# Side-chain changes in a minibinder against a bacterial DUF1232 protein

A phenylalanine in a loop near the N terminus was the most distinctive residue of the site on the target, a bacterial DUF1232 domain-containing protein. It lay beside a helical surface that mixed hydrophobic and charged side chains. The starting design was a three-helix minibinder of 71 residues.

Target sequence: MAQNITIKFALEEDDVAYFRKIFRNARKHAAELEEKEIVGSVQALIERVRKTRKTPHFVREAVRVLEDLLNMLQDEDYDLPKAPRGEVLGALAYFANPHDLIPDQIPGLGFLDDAIMIKILEDEFRQELWGYRQFVKFRSGAEQRPWTQIAKSRLPERLAERRRKIRQDVDRKKKERRFVWW

Starting binder sequence: SSNMSEEEKRKLIKEKLKELEKLVKKIAKRGSEKEKKEAKIIFNLALIFVNIYDDPDDIIEVLEILIKYLQ

All structures were computed, and each change in binding reflects how a predictive model rated the mutant's interface, not a measurement.

In the starting complex, binder V24 and F43 met that phenylalanine, target F9. Binder helix 2 crossed target F19, I102 and I116, and the following loop reached target K119. Helix 3 lay along target H57, F58, L109 and I106. Each mutant was made from the running best, initially the starting design, and compared with it.

## 1. K40N/L45M/I52Y/D58Q

In binder helix 2, K40 had no lasting target contact, L45 rested on target F19, I102 and I116, and I52 lay against target K119 and I120. D58, in helix 3, hydrogen-bonded to target H57 and touched F58.

The mutant was expected to be a weaker binder and was set aside. M45 additionally reached target L101, L112 and D113, Y52 extended to target D123, and N40 stayed free. Q58 traded the hydrogen bond to H57 for one to target E61. The pose shifted, bringing binder L17 onto target F9. The longer side chains may have displaced the binder, but no single change could be blamed.

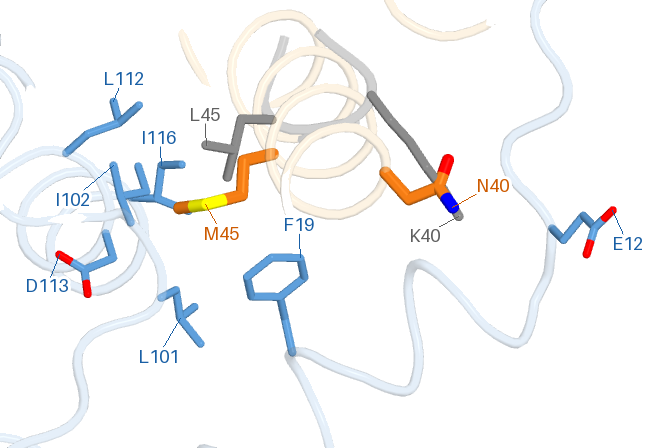
L45M and K40N with nearby target residues including F19, I102 and I116, with old side chains in gray, new ones in orange and target residues in blue. Only one of the repeated predictions is pictured each time, with dashes for its possible hydrogen bonds; the text goes by what most predictions agree on, which may be fewer bonds.

## 2. I52E

Binder I52, at the end of helix 2, sat against target K119 and I120. Glutamate here was expected to give a weaker binder, and the starting design remained the running best.

No reliable pose emerged. Although a glutamate could in principle pair with K119, the isoleucine probably served better by covering I120 and the hydrocarbon stem of the lysine.

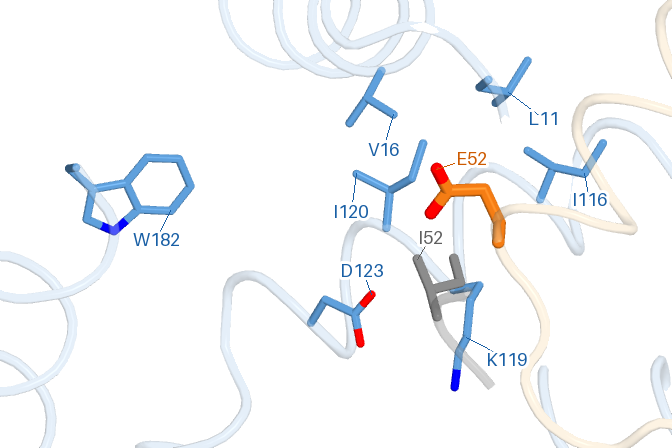
I52E near target I116, K119, I120 and D123.

## 3. V62I

Binder V62, in helix 3, contacted target F58 and L112. With one more carbon there, the mutant was expected to bind about as well as the running best, and it was not kept.

I62 touched only F58. Binder F49 exchanged target F58 for A115, and binder Y69 picked up target L109. The extra bulk seemed to redistribute hydrophobic contacts without net benefit.

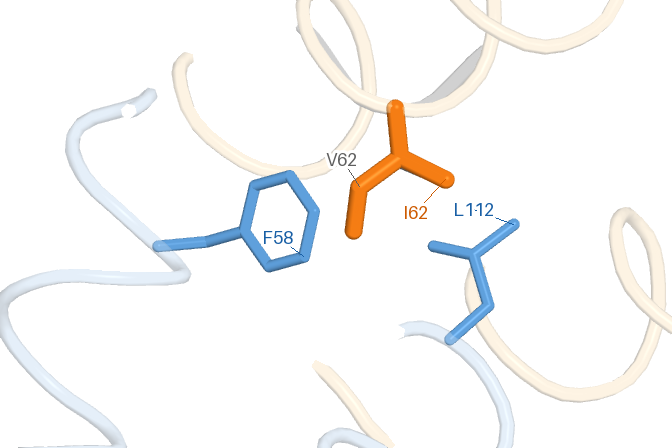
V62I beside target F58 and L112.

## 4. K40N/Y53K/I65M/Y69V

Binder Y53, in the loop after helix 2, touched target F58, A115 and K119 and hydrogen-bonded to the A115 backbone. In helix 3, I65 met target L109 and Y69 met target I106, while K40 in helix 2 had no regular partner.

A weaker binder was expected, and the changes were dropped. The complex could not be modelled with confidence. Losing both aromatic rings and placing a positive charge near K119 were plausible causes, though these were not separated.

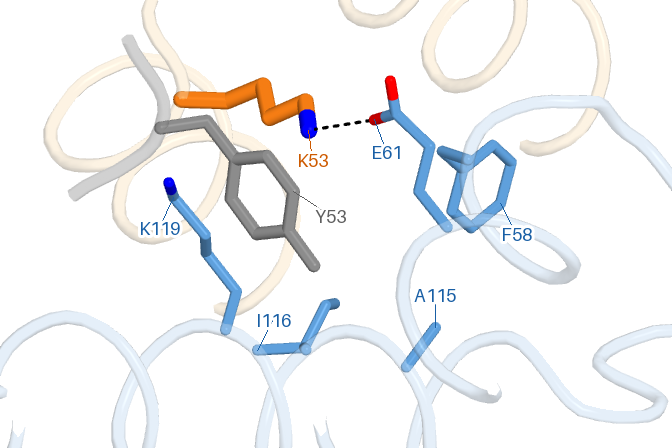
Y53K among target F58, A115, I116 and K119.

## 5. K14L/K18E/L45K/Y53F

K14 and K18, in binder helix 1, made no consistent target contact. L45 covered target F19, I102 and I116, and Y53 lay among target F58, A115 and K119, hydrogen-bonded to the A115 backbone.

This mutant was expected to be a stronger binder and became the running best, carrying all four changes forward. K45 gave up the leucine's hydrophobic contacts and formed a salt bridge with target D113. F53, lacking the hydroxyl, lost the hydrogen bond but lay against target A115, I116 and K119. L14 grazed target F9, E18 stayed free, and binder V62 lost target L112. The new charge pair was a likely contributor, although this mutant alone could not assign the credit.

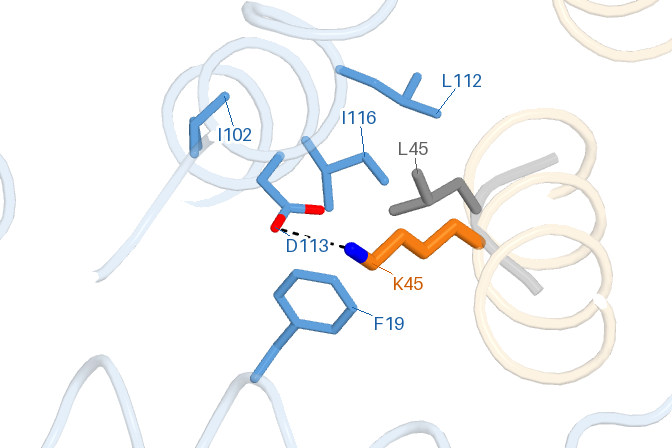
L45K with target F19, I102, L112, D113 and I116.

## 6. I13Y/I48F/E61N

Binder I48, in helix 2, rested on target F19 and I116, and binder E61, in helix 3, on target P56. I13, in helix 1, did not engage the target.

Expected binding was essentially unchanged, so the running best stood. F48 added target L11 and I120 to its contacts, whereas Y13 and N61 had no stable partners. The pose moved, letting binder E21 form a salt bridge with target K8 and binder K45 touch target I102. Position 48 apparently had room for a ring, but any benefit may have been offset by the other changes.

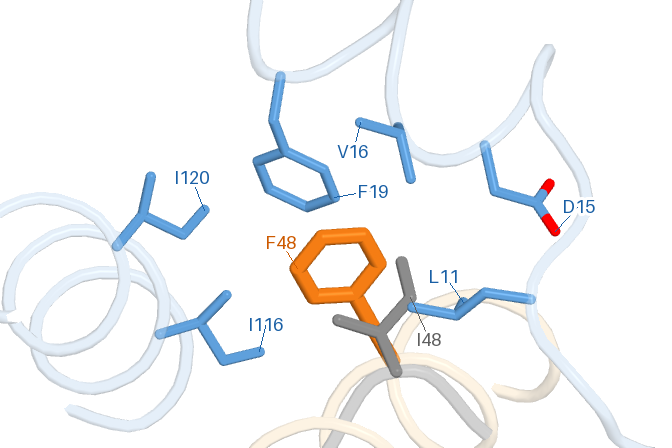
I48F among target L11, F19, I116 and I120.

## 7. N44L/D58H/E61R

Binder N44, in helix 2, hydrogen-bonded to target D15. In helix 3, D58 hydrogen-bonded to target H57 and touched F58, and E61 lay against target P56.

The combination was expected to be a much weaker binder and was discarded. It yielded no dependable pose. Leucine could not replace the hydrogen bond to D15, and helix 3 lost two negative charges near H57, so disrupted polar pairing at either end of the site may have been responsible.

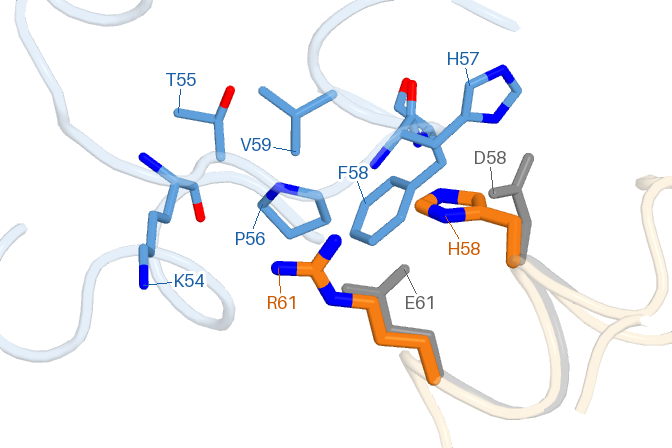
D58H and E61R, laid onto the earlier design's pose, near target P56, H57 and F58.

## 8. K45F

Binder K45 formed a salt bridge with target D113. The phenylalanine mutant was expected to be a weaker binder, and the lysine was retained.

F45 touched target L101, I102, L112, D113 and I116, much as methionine had in mutant 1, but could not pair with the charge. This single change suggested that satisfying D113 was worth more than broad hydrophobic coverage, perhaps because a ring shielded the carboxylate from water without offering it a partner.

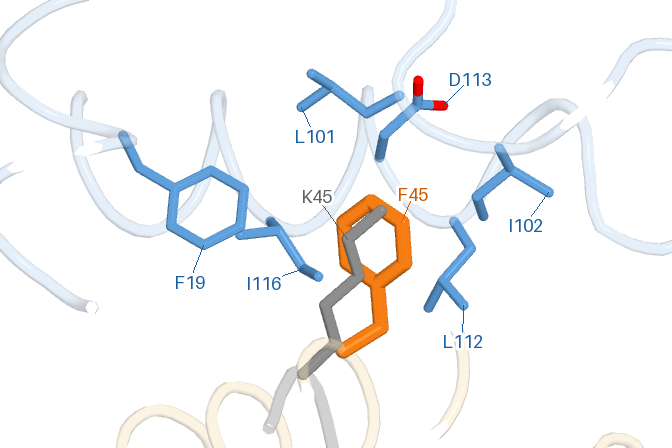
K45F near target L101, I102, L112, D113 and I116.

## 9. F53L

The binder's loop residue F53 lay against target A115, I116 and K119. With leucine in its place, a weaker binder was expected, so F53 stayed.

L53 only brushed target F58 and K119. Binder F49 gained target I116 and binder I65 gained target P56, but binder K45 lost its close contact with target D113. A flat aromatic ring probably filled this spot better than a smaller, branched side chain.

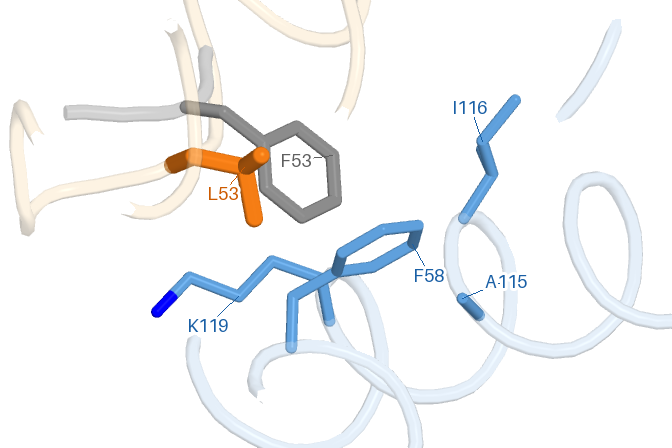
F53L with target F58, A115, I116 and K119.

## 10. E6R/N44D/I65V

Binder E6, early in helix 1, had no persistent target contact. N44 hydrogen-bonded to target D15, and I65 lightly touched target P56 and L109.

These changes were expected to make a weaker binder and were not adopted. D44 lost contact with the target, R6 skimmed target Q3, and V65 settled on L109. Binder K45 gained target L101 and I102, including a hydrogen bond to the L101 backbone. Repulsion between D44 and D15 was a reasonable explanation, though it was not isolated.

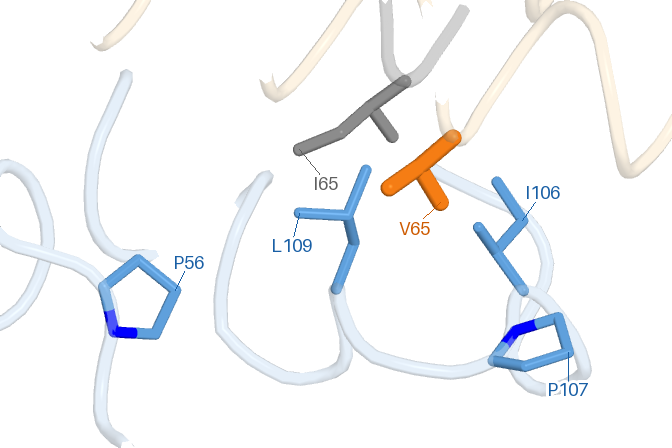
I65V near target P56, I106, P107 and L109.

## 11. I41S

Binder I41, in helix 2, had no sustained contact with the target. The serine mutant was expected to be a stronger binder and took over as the running best.

S41 made no sustained contact either, so the contacts did not explain the gain. A small polar residue may have suited an exposed position better than isoleucine.

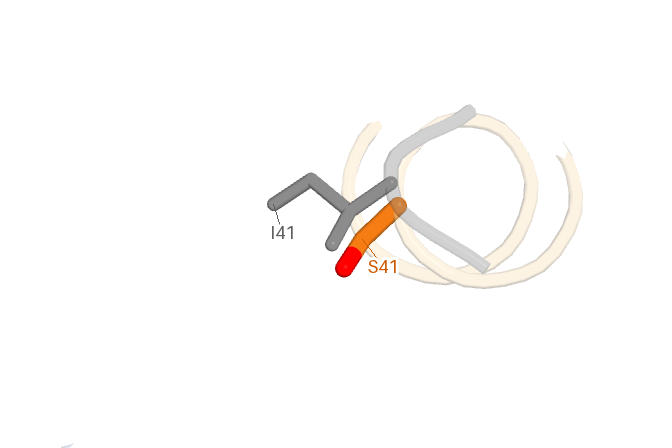
I41S, with no target residue close enough to be drawn.

## 12. E38K/V50L/D58W

E38 and V50, in binder helix 2, did not regularly touch the target. D58 hydrogen-bonded to target H57 and lay against H57 and F58.

A much weaker binder was expected, leaving the running best in place. W58 met target F58 and E61 but lost H57, whose backbone instead hydrogen-bonded to binder E61. L50 reached target F9, and K38 grazed target Q105. Binder L14 and E18 lost F9, and binder I42 lost target I106. The bulky tryptophan may have unsettled the interface. All three replacements of D58 had fared poorly, but always alongside other changes.

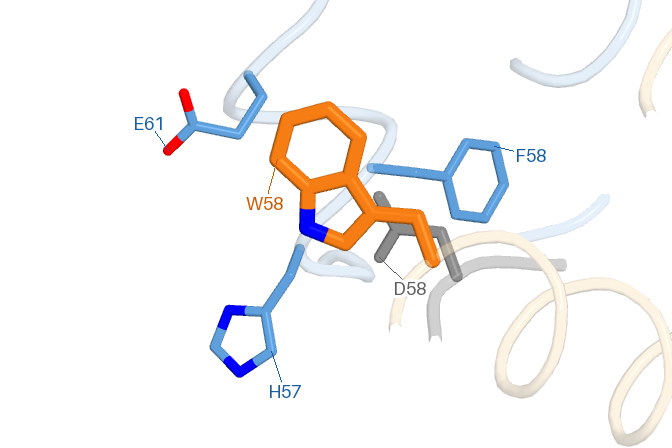
D58W beside target H57, F58 and E61.

## 13. E21D/N44E/I52L/D55I

Binder E21, in helix 1, rested on target F9, and I52 on target I116 and K119. N44 made slight contact with target D15, as did the loop residue D55 with target H57.

This mutant was expected to be a far weaker binder and was not carried forward. The shorter D21 hardly reached F9, E44 had no partner, L52 moved from I116 to target I120, and I55 lay against H57. Binder L14, F53 and V62 lost target F9, I116 and L109, respectively. As in mutant 10, an acid near D15 may have been unfavorable, here compounded by thinner hydrophobic packing.

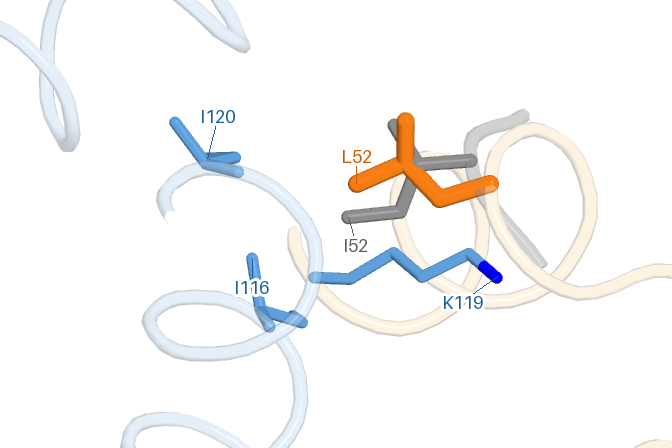
I52L with target I116, K119 and I120.

## 14. N44R

Binder N44 was only in marginal contact with target D15. Arginine was expected to give neither a stronger nor a weaker binder, and the asparagine was kept.

R44 formed a salt bridge with D15 and hydrogen-bonded to the backbone of target D14. Binder K45 gained target L112, while binder E18 lost target F9. That loss, or the cost of ordering a long, flexible side chain, may have cancelled the new bonds.

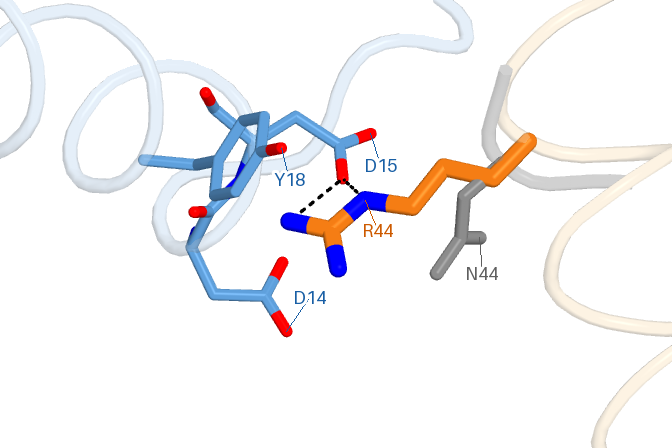
N44R near target D14, D15 and Y18.

## 15. L47K/V50A/N51M

All three positions lay in binder helix 2. L47 contacted target F9, N51 contacted target L11, and V50 had no steady partner.

The mutant was expected to be a stronger binder, and all three changes entered the running best. K47 kept F9 and added a salt bridge with target D15, M51 lay against L11, and A50 just reached target I7. Binder N44 hydrogen-bonded to D15 again and binder D54 paired with target K119, although binder L14 lost F9. Lysine plausibly offered its stem to the ring and its charge to the acid, while methionine better matched the nonpolar L11. Their separate contributions were not resolved.

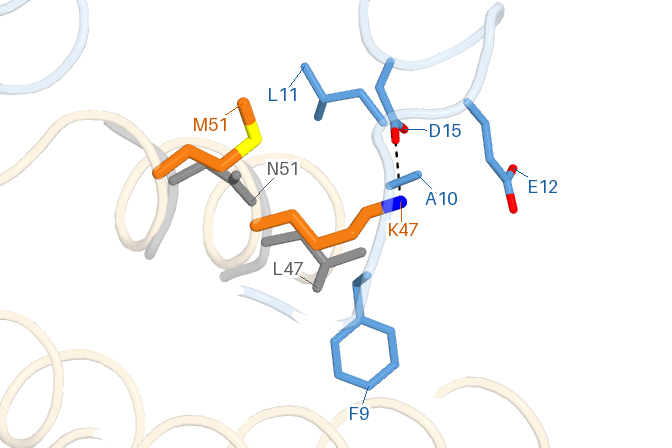
L47K and N51M with target F9, L11 and D15.

## The final design

Mutant 15 was the best overall, carrying K14L/K18E/I41S/L45K/L47K/V50A/N51M/Y53F. It was expected to be a far stronger binder than the starting design, and its interface was modelled with confidence.

Final binder sequence: SSNMSEEEKRKLILEKLEELEKLVKKIAKRGSEKEKKEAKSIFNKAKIFAMIFDDPDDIIEVLEILIKYLQ

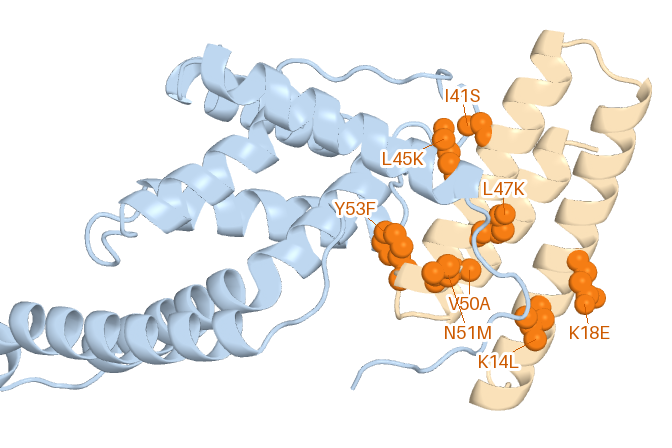
The whole final complex, with the target in pale blue, the binder in pale orange and side chains that differ from the start as orange spheres.

## What the predictions favored

The predictions favored hydrophobic packing bordered by matched charges, with binder helix 2 at the center. Target F9 was surrounded by binder L17, E18, E21, F43 and K47. Nonpolar binder I48 and M51 covered target L11, while binder F49, V62, I65, L66 and Y69 spanned target F58, L112, L109 and I106. Single changes supported lysine at binder position 45 for target D113, isoleucine at 52 and an aromatic ring at 53 near target K119, and a small polar residue at 41. Combined changes pointed, less firmly, to lysine at 47 and a hydrogen-bond donor at 44 for target D15, and to aspartate at 58 for target H57.

The predictions disfavored phenylalanine in place of K45, glutamate at 52 and leucine at 53. Acids at 44 and larger residues at 58 also appeared best avoided, although neither was tested alone. Extra contacts, even a new salt bridge, did not by themselves improve predicted binding.